# A nanobody against HECTD4

A methionine on a helix of human HECTD4, a probable E3 ubiquitin-protein ligase, marks this binding site. Leucines and isoleucines lie nearby, along with acidic side chains and a loop containing prolines and cysteines.

Target sequence: SGGDPTYAFNIRFTGEEVHGTSGSFRHFLWQVCKELQSSSLSLLLLCPSSAVNKNKGKYILTPSPITYGEEQLLHFLGQLLGIAIRADVPLPLDLLPSFWKTLVGEPLDPEQDLQEADILTYNYVKKFESINDETELEALCAEIASQHLATESPDSPNKPCCRFTYLTMTGEEVELCSRGRHILVAWENKDIYAAAIRSLRLRELQNVECVTAVRAGLGSIIPLQLLTMLSPLEMELRTCGLPYINLEFLKAHTMYQVGLMETDQHIEFFWGALEMFTQEELCKFIKFACNQERIPFTCPCKDGGPDTAHVPPYPMKIAPPDGTAGSPDSRYIRVETCMFMIKLPQYSSLEIMLEKLRCAIHYREDPLSG

Starting nanobody: ELQLVESGGGLVQAGGSLTVSCAASGFTFSSYWMGWSRQAPGKERELVAAINTGGRTYYADTVKGRFTISRDNAKNTLYLQMNSLKPEDTAMYYCAKGHYDIFTGPDYWGQGTQVTVSG

Predicted starting complex, target first:
């Protein structure tokens, strides 16, 4: 958005029905989430592990001092999370588990959360923790110093060294302790060095200032006190749903309208075609069908709840097309996005069904609202 | 036939303690969050404590530190230990069964048990 996102959002939200969140509203939320995860805003940072294909595409809140304007945007992010809960619209945000832990107030795990966020730093720290003799430490420090960092000691002219500094997640070199640029890593202090690096990363992941701003925004929409009853995973599922399309779940909760049966031949072609889709194609299909990338999802009780504890608040529906003119194979798939309804012609083969579905998802970038 | 039957209410002096319990039947107790609501004469019903399936709890600010909610899934029983009771705690206490969406609140209540705290 070009203006105040809170103001623009409030205007659209007040015009919508409770049951039938409009396609324009869902598309707006989708667009906002894409902007939040873009390089044009500095609020979210790809986690460092994504550089080595661990947690690829997962974001954290950027761990840097925030401006007033950034605080307002983080507050807005909190409001989006609350609105996702109230409107049952999953946000396409890909946030690291440590974010959800900090949001609900669960302590970070100094091993697991560091490893998930920044596997390279984790491995670096583990190297220092596992060293058993001074010769091995000297070799490791020499290897590090060969990168031409400021690691020379005047008292040891031919001996490579490293110092009590490290790079933040945003690439800034910082001292790990007072006068760290002048303190050499040695056998006597190697464990202190490793612990200082761990502490730096965990503080960056905890990100108290930014999380406080997000929680303030969330609290303006839902009662924050109830977060003590949610696990981090439950909070993620309730706001963002699943980041992948579970085709078995979708099929199990799809409703068939007047005269259609799951066993009808063209319905079998439909599911057969979707089984051939990549996850990217499935997300485009969901976007085509209901103007969001993720299946609507309500986070249930653990297990043994109602018979349909993982029931979507608005299931996908398949209906016959509106008219009977011409051959079914000549028709296009139509949708009513507000109702998550697909008007599916009785195509004569799997090949034709696949072609028509791929045409539908590739032809349209913007939603058609009903 | 879903049933929530509260017991253990009564008259207690200010500063005293009381435990109320709720026997549940007709549903899979271990699969739902449970809670205690109370309603004093002339006031709206208030959720004072809740506990989810994994033991995570919520307490209203007015009772935090004084009340403890717990559950025994083997006995299908919910408990509320009330310590340091005040006359303001006088109310009918209702056992509440959770909805799968915690943000919608409870979906079923028992008949309640009266707790009266005398000054």
């Amino acid at each position: 958005s070009g203006g105040d996102p809170t103001y623009a959002f409030n205007i659209r939200f007040t015009g919508e029905e409770v049951h039938g969140t409009s396609g324009s509203f869902r598309h707006f939320l989708w667009q906002v989430c894409k902007e939040l995860q873009s390089s044009s805003l500095s609020l979210l940072l790809l986690c460092p592990s994504s550089a080595v294909n661990k947690n690829k595409g997962k974001y954290i809140l950027t761990p840097s001092p925030i401006t007033y304007g950034e605080e307002q945007l983080l507050h807005f992010l909190g409001q989006l999370l609350g609105i996702a809960i109230r409107a049952d619209v999953p946000l396409p945000l890909d946030l690291l588990p440590s974010f959800w832990k900090t949001l609900v107030g669960e302590p970070l795990d100094p091993e697991q959360d560091l490893q998930e966020a920044d596997i390279l730093t984790y491995n670096y720290v583990k190297k220092f923790e596992s060293i058993n003799d001074e010769t091995e430490l000297e070799a490791l420090c020499a290897e590090i110093a060969s990168q031409h960092l400021a690691t020379e000691s005047p008292d040891s002219p031919n001996k490579p060294c490293c110092r009590f500094t490290y790079l933040t997640m945003t690439g800034e070199e910082v001292e790990l302790c007072s006068r760290g640029r002048h303190i050499l890593v040695a056998w006597e202090n190697k464990d202190i060095y490793a612990a200082a690096i761990r502490s730096l990363r965990l503080r960056e992941l905890q990100n108290v200032e930014c999380v406080t701003a997000v929680r303030a925004g969330l609290g303006s929409i839902i009662p924050l006190q109830l977060l003590t009853m949610l696990s981090p995973l439950e909070m993620e599922l309730r706001t963002c749903g699943l980041p992948y399309i579970n085709l078995e779940f979708l099929k199990a909760h799809t409703m068939y309208q007047v005269g259609l049966m799951e066993t009808d031949q063209h319905i079998e072609f439909f599911w057969g075609a979707l089984e051939m889709f990549t996850q990217e194609e499935l997300c485009k299909f969901i976007k085509f069908a209901c103007n969001q990338e993720r299946i609507p999802f309500t986070c249930p009780c653990k297990d043994g709840g109602p018979d349909t504890a993982h029931v979507p608040p608005y299931p996908m529906k398949i209906a016959p097309p509106d008219g009977t003119a011409g051959s079914p194979d000549s028709r296009y798939i139509r949708v009513e996005t507000c109702m998550f309804m697909i008007k599916l012609p009785q195509y004569s083969s799997l090949e034709i069904m696949l072609e028509k579905l791929r045409c539908a998802i590739h032809y349209r970038e913007d939603p058609l609202s009903g | 036939e879903l049933q929530l039957v509260e017991s253990g209410g009564g008259l207690v002096q200010a500063g005293g303690s009381l435990t109320v319990s709720c026997a549940a039947s007709g549903f899979t107790f271990s699969s739902y969050w449970m809670g205690w609501s109370r309603q004093a004469p002339g006031k709206e019903r208030e959720l004072v404590a809740a506990i989810n399936t994994g033991g995570r709890t919520y307490y209203a600010d007015t009772v935090k530190g004084r009340f403890t909610i717990s559950r025994d899934n083997a006995k299908n029983t919910l408990y509320l230990q009330m310590n340091s009771l005040k006359p303001e705690d006088t109310a009918m206490y209702y056992c509440a069964k959770g909805h799968y969406d915690i943000f919608t609140g409870p979906d079923y209540w028992g008949q309640g048990t009266q707790v009266t705290v005398s000054g």

Every structure and effect described here comes from computation, and none from experiment. Numbering runs sequentially along each chain and follows no antibody scheme.

That methionine, target Met229, initially touches binder Trp33 in CDR1, Ala50, Asn52, Arg56 and Tyr58 in CDR2, and Ile102 in CDR3. All mutations are in the binder. Each design is built from and compared with the reference, the best design so far.

## The base of CDR3

H99N is predicted to be tolerated, and the starting design remains the reference. Neither histidine nor asparagine holds a steady contact here. The pose shifts and binder Asn52 gains a hydrogen bond to target Asp303, without net benefit.

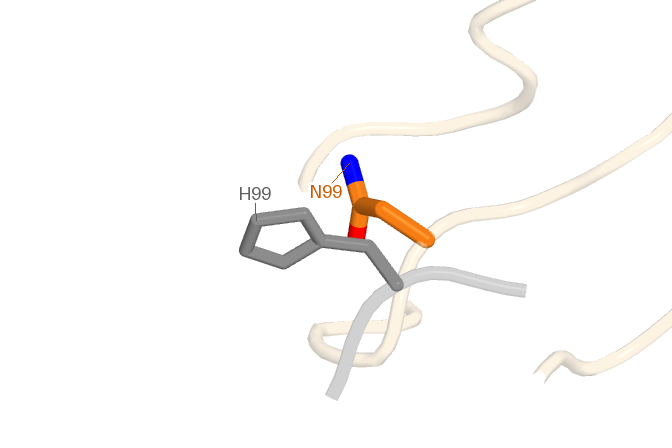
H99N, with no target residue near enough to draw; close-ups show old side chains in gray, new ones in orange and target residues in blue. Throughout, dashed lines are the polar contacts of just the one model drawn; the discussion ignores those that don't recur across predictions.

## CDR2 and the surroundings of target Met229

G54K is predicted to be advantageous and becomes the reference. Glycine has no lasting contact, whereas lysine, in a shifted pose, forms a salt bridge with target Glu234. A long, positive side chain probably suits this acidic neighbourhood.

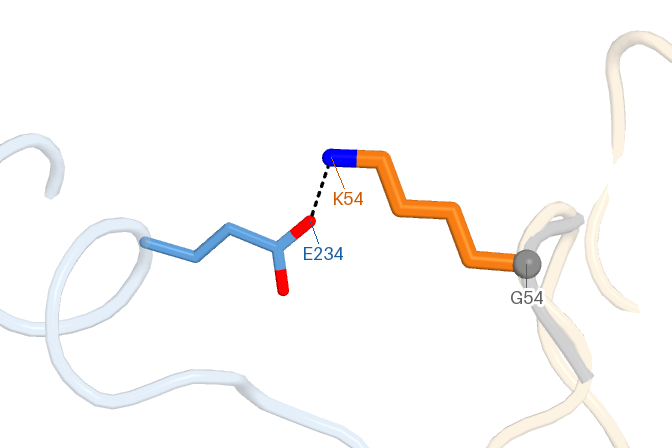
G54K beside target Glu234, with the old binder laid onto the new pose.

R56V/T57S is predicted to be damaging and is dropped. In the reference, binder Arg56 pairs with target Glu106 and lies along Met229, Leu230 and Ser231, while the backbone of binder Thr57 hydrogen-bonds to target Thr228. Valine and serine only graze Thr228 and Met229, and the pose moves. Losing arginine's reach and charge is a likely cause, though neither mutation is tested alone.

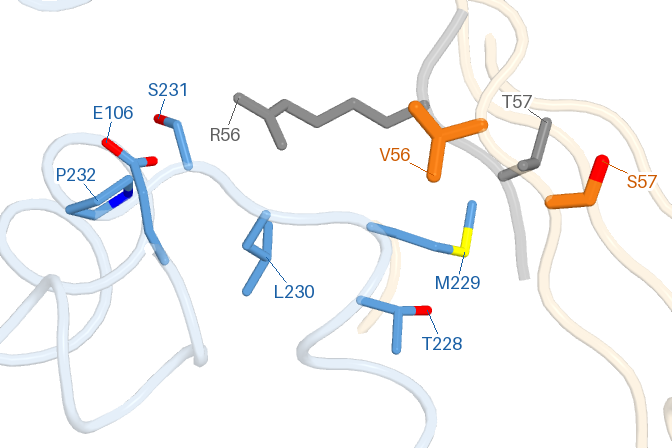
R56V/T57S with target Glu106 and Thr228 through Pro232.

For N52S/K54R/Y100T, the prediction is slightly advantageous, and all three mutations carry forward. Binder Ser52 still touches target Met229 but lacks asparagine's hydrogen bond to its backbone. Binder Arg54 keeps the salt bridge to target Glu234 and adds one to Asp303. Binder Thr100 brushes target Cys301 and Lys302, where tyrosine had no stable partner. The added charge pairing may help, but its share cannot be separated.

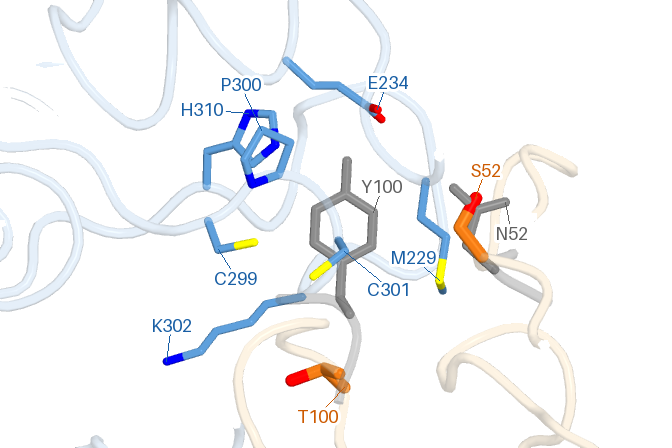
Y100T and N52S with target Met229, Glu234, Cys299 through Lys302 and His310.

## CDR2 and CDR3 across the helices and loop

R54N/R56V/Y58Q/F103E is predicted to be severely damaging and is discarded. No reliable pose emerges, so new contacts cannot be assigned. The design removes both arginines' salt bridges, binder Tyr58 from target Gln225, Leu226 and Met229, and binder Phe103 from target Ile85, Ile222, Pro223 and Leu230. Glutamate should fit that nonpolar patch poorly, but any of these losses could contribute.

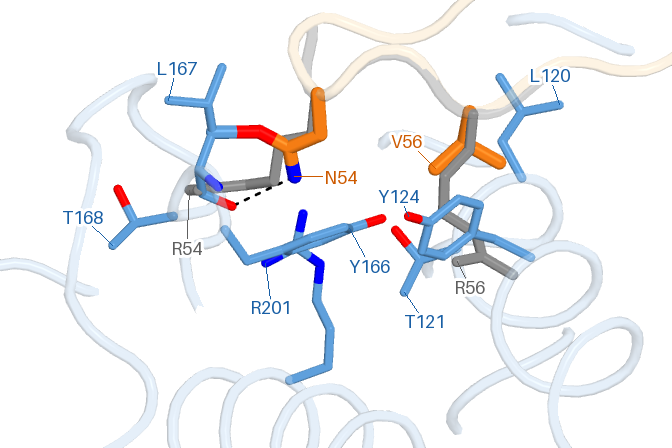
R56V and R54N with target residues including Tyr124, Tyr166 and Arg201, the old binder laid onto the new pose.

H99S/T100F is predicted to be tolerated, leaving the reference unchanged. Binder Ser99 stays unengaged, while Phe100 rests against target Phe297, Cys299 and Pro300, a fuller contact than threonine's. As the pose shifts, binder Arg54 loses its bridge to target Glu234, so gains and losses may cancel.

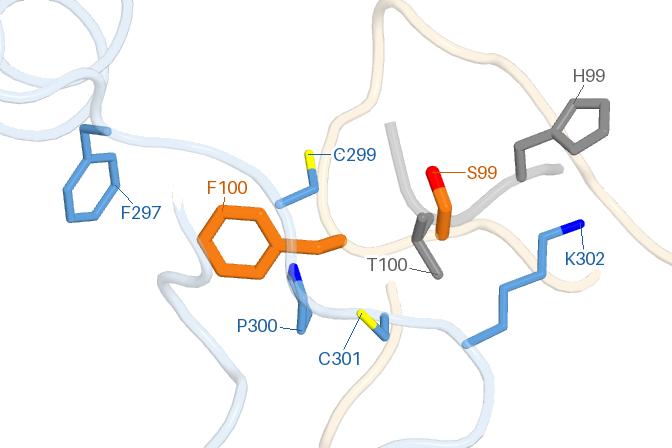
H99S/T100F with target Phe297 and Cys299 through Lys302.

With R56Q/Y58Q/T100I/F103E, the predicted effect is severely damaging, and the reference stands. The binder cannot be placed with confidence. Its Arg54 is retained this time, but does not rescue a design that again replaces Arg56, Tyr58 and Phe103. Together, those three probably anchor the binder on the target's helices.

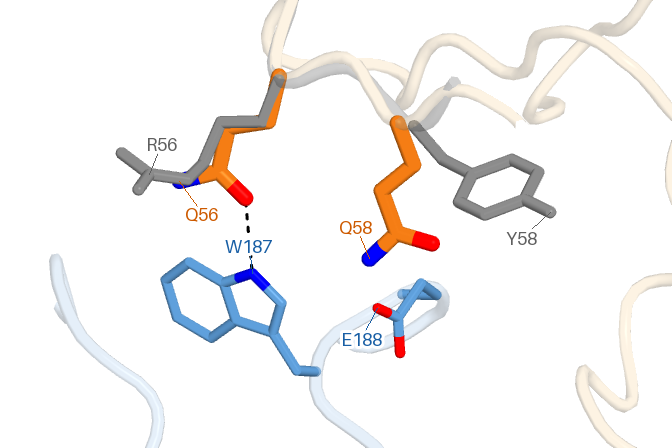
R56Q and Y58Q with target Trp187 and Glu188, the old binder laid onto the new pose.

## CDR1 and CDR3 at the target loop

S31D/H99T/T100H is predicted to be tolerated and is not adopted. Binder Asp31 hydrogen-bonds to the backbone of target Gly304, which serine only skims. Binder His100 bonds to the target backbone from Pro300 to Asp303, and Thr99 on the binder finds no partner. These extra bonds bring no overall gain, and the contacts do not explain why.

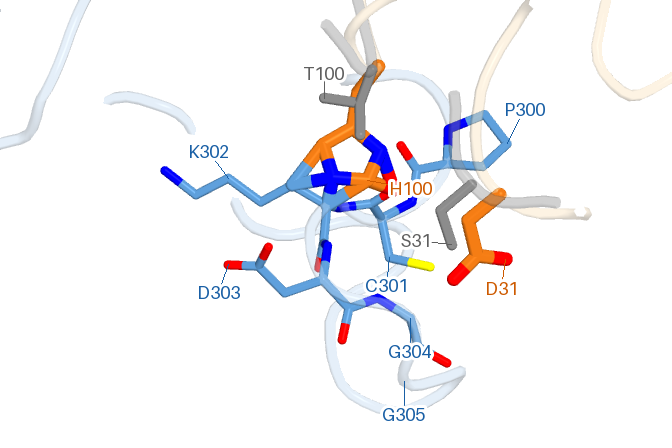
T100H and S31D with target Pro300 through Gly305.

S31R/Y32N/H99T/T100Y is predicted to be advantageous and gives the new reference. Binder Arg31 forms a salt bridge with target Asp307, while binder positions 32 and 99 have no steady contact before or after. In the shifted pose, the restored Tyr100 hydrogen-bonds to target Thr298 and lies against Pro300 and His310. Binder Arg54 releases target Glu234 but keeps Asp303. No single mutation can take the credit, and tyrosine's lack of contact in the starting design suggests that its role depends on its neighbours.

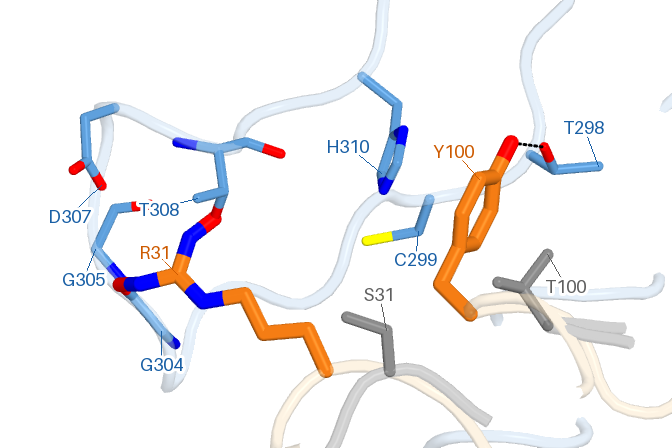
T100Y and S31R with target residues including Thr298, Asp307 and His310.

R31D/N32Y is predicted to be tolerated, so the reference holds. The bridge to target Asp307 disappears, and neither new side chain settles on the target. Since even a charge reversal passes, that bridge appears to contribute little.

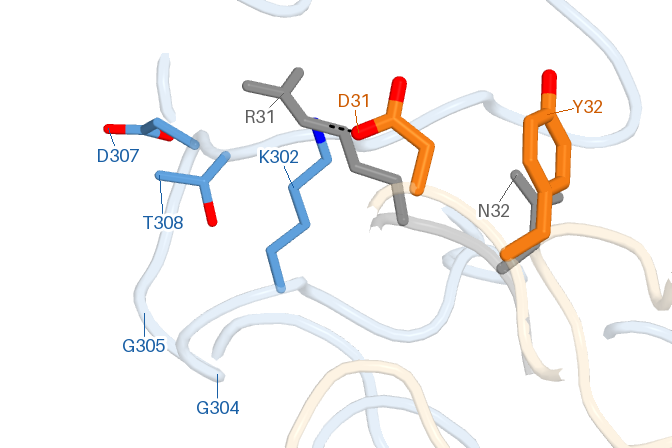
R31D/N32Y with target Lys302, Gly304, Gly305, Asp307 and Thr308.

## Aromatic residues on the target helices

Y58A/F103Y is predicted to be severely damaging and is rejected. Binder Ala58 touches target Leu226 and Met229 but lacks tyrosine's contact with Gln225. Binder Tyr103 keeps target Ile85, Ile222 and Leu230 but loses Arg238, and the pose shifts. Removing a broad ring at 58, bringing a hydroxyl into nonpolar surroundings at 103, or both could account for the drop.

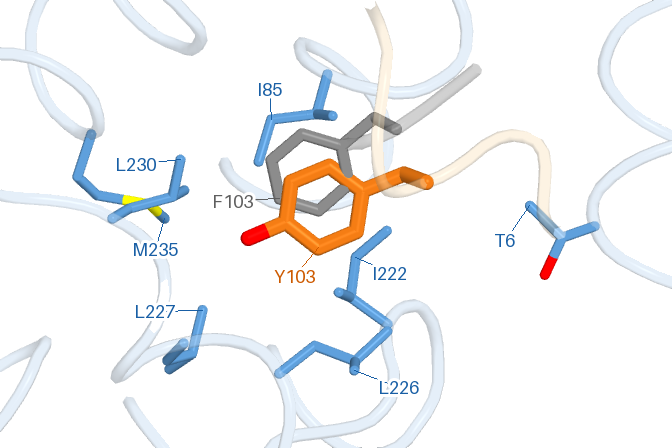
F103Y among target residues including Ile85, Ile222, Leu226 and Leu230.

## The CDR1 and CDR2 edges

S30K/R31S is predicted to be tolerated and does not replace the reference. Binder position 30 makes no lasting contact as serine or lysine. Ser31 gives up the bridge to target Asp307, which again looks dispensable.

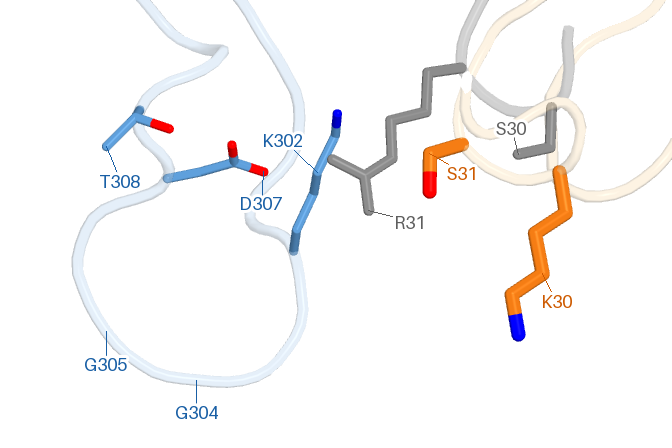
S30K/R31S with target Lys302, Gly304, Gly305, Asp307 and Thr308.

For S52Y/R54W, the prediction is severely damaging, and neither mutation is kept. In the reference, binder Ser52 sits against target Met229 and binder Arg54 pairs with target Asp303. The mutant has no trustworthy pose. Two bulky rings may crowd the interface while also removing a useful charge.

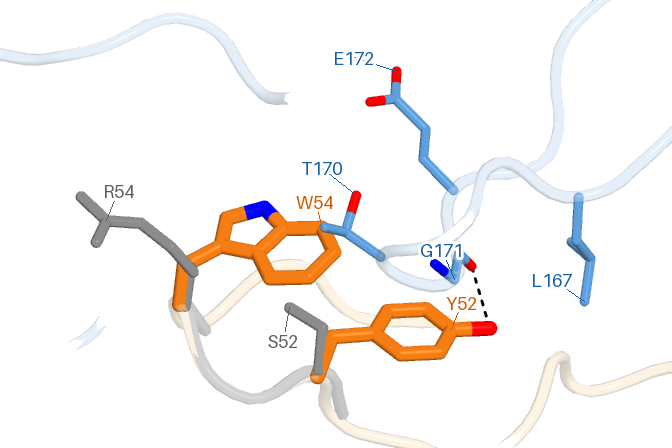
S52Y/R54W with target Leu167 and Thr170 through Glu172, the old binder laid onto the new pose.

S30D/R31D/N32Y is predicted to be tolerated, and the reference stays. The pose moves, the bridge to target Asp307 is lost, and none of the new residues engages the target steadily. This stretch of CDR1 seems largely indifferent to charge.

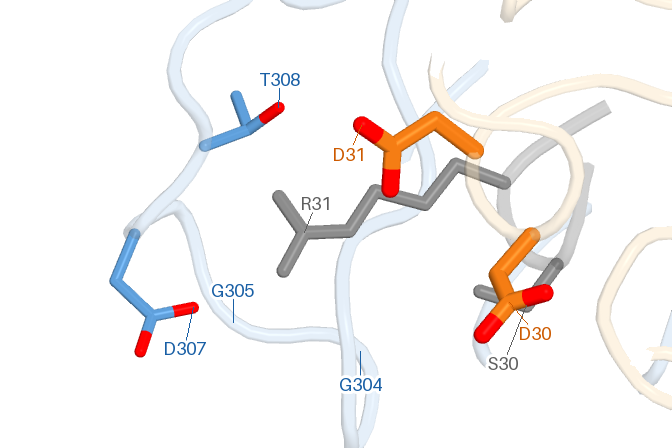
R31D and S30D with target Gly304, Gly305, Asp307 and Thr308.

## The whole interface

The best design is the one produced by S31R/Y32N/H99T/T100Y. Relative to the start it carries S31R/Y32N/N52S/G54R/H99T, a combination predicted to be strongly advantageous, although the modelled interface is only moderately confident.

Final sequence: ELQLVESGGGLVQAGGSLTVSCAASGFTFSRNWMGWSRQAPGKERELVAAISTRGRTYYADTVKGRFTISRDNAKNTLYLQMNSLKPEDTAMYYCAKGTYDIFTGPDYWGQGTQVTVSG

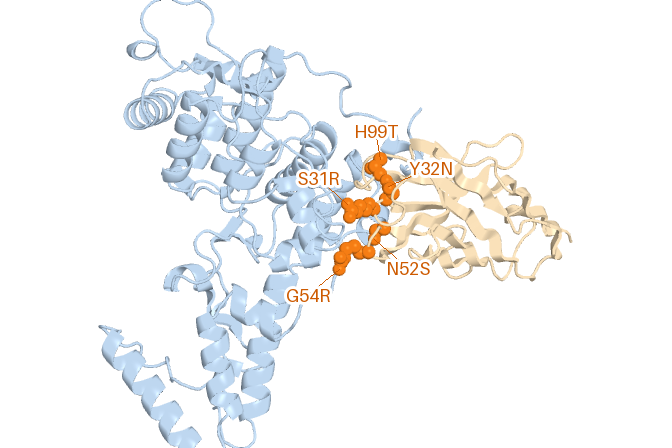
The final complex, with the target pale blue, the binder pale orange and side chains that differ from the start as orange spheres.

The predictions favor a binder that covers target Met229 and the adjoining nonpolar patch, using Trp33, Ile102 and the rings of Tyr58 and Phe103. They favor long, positive side chains at binder positions 54 and 56, the first facing target Glu234 or Asp303 and the second Glu106. In the best design, binder position 52 is small, Asp101 pairs with target Arg238, and Tyr100 meets the target loop. Binder positions 30 to 32 and 99 accept varied side chains, and extra loop contacts do not reliably help.

The changes to avoid, all seen only in combination, are shortening binder Arg56, stripping the ring from position 58, adding polarity at 103, and placing bulky aromatics at both 52 and 54.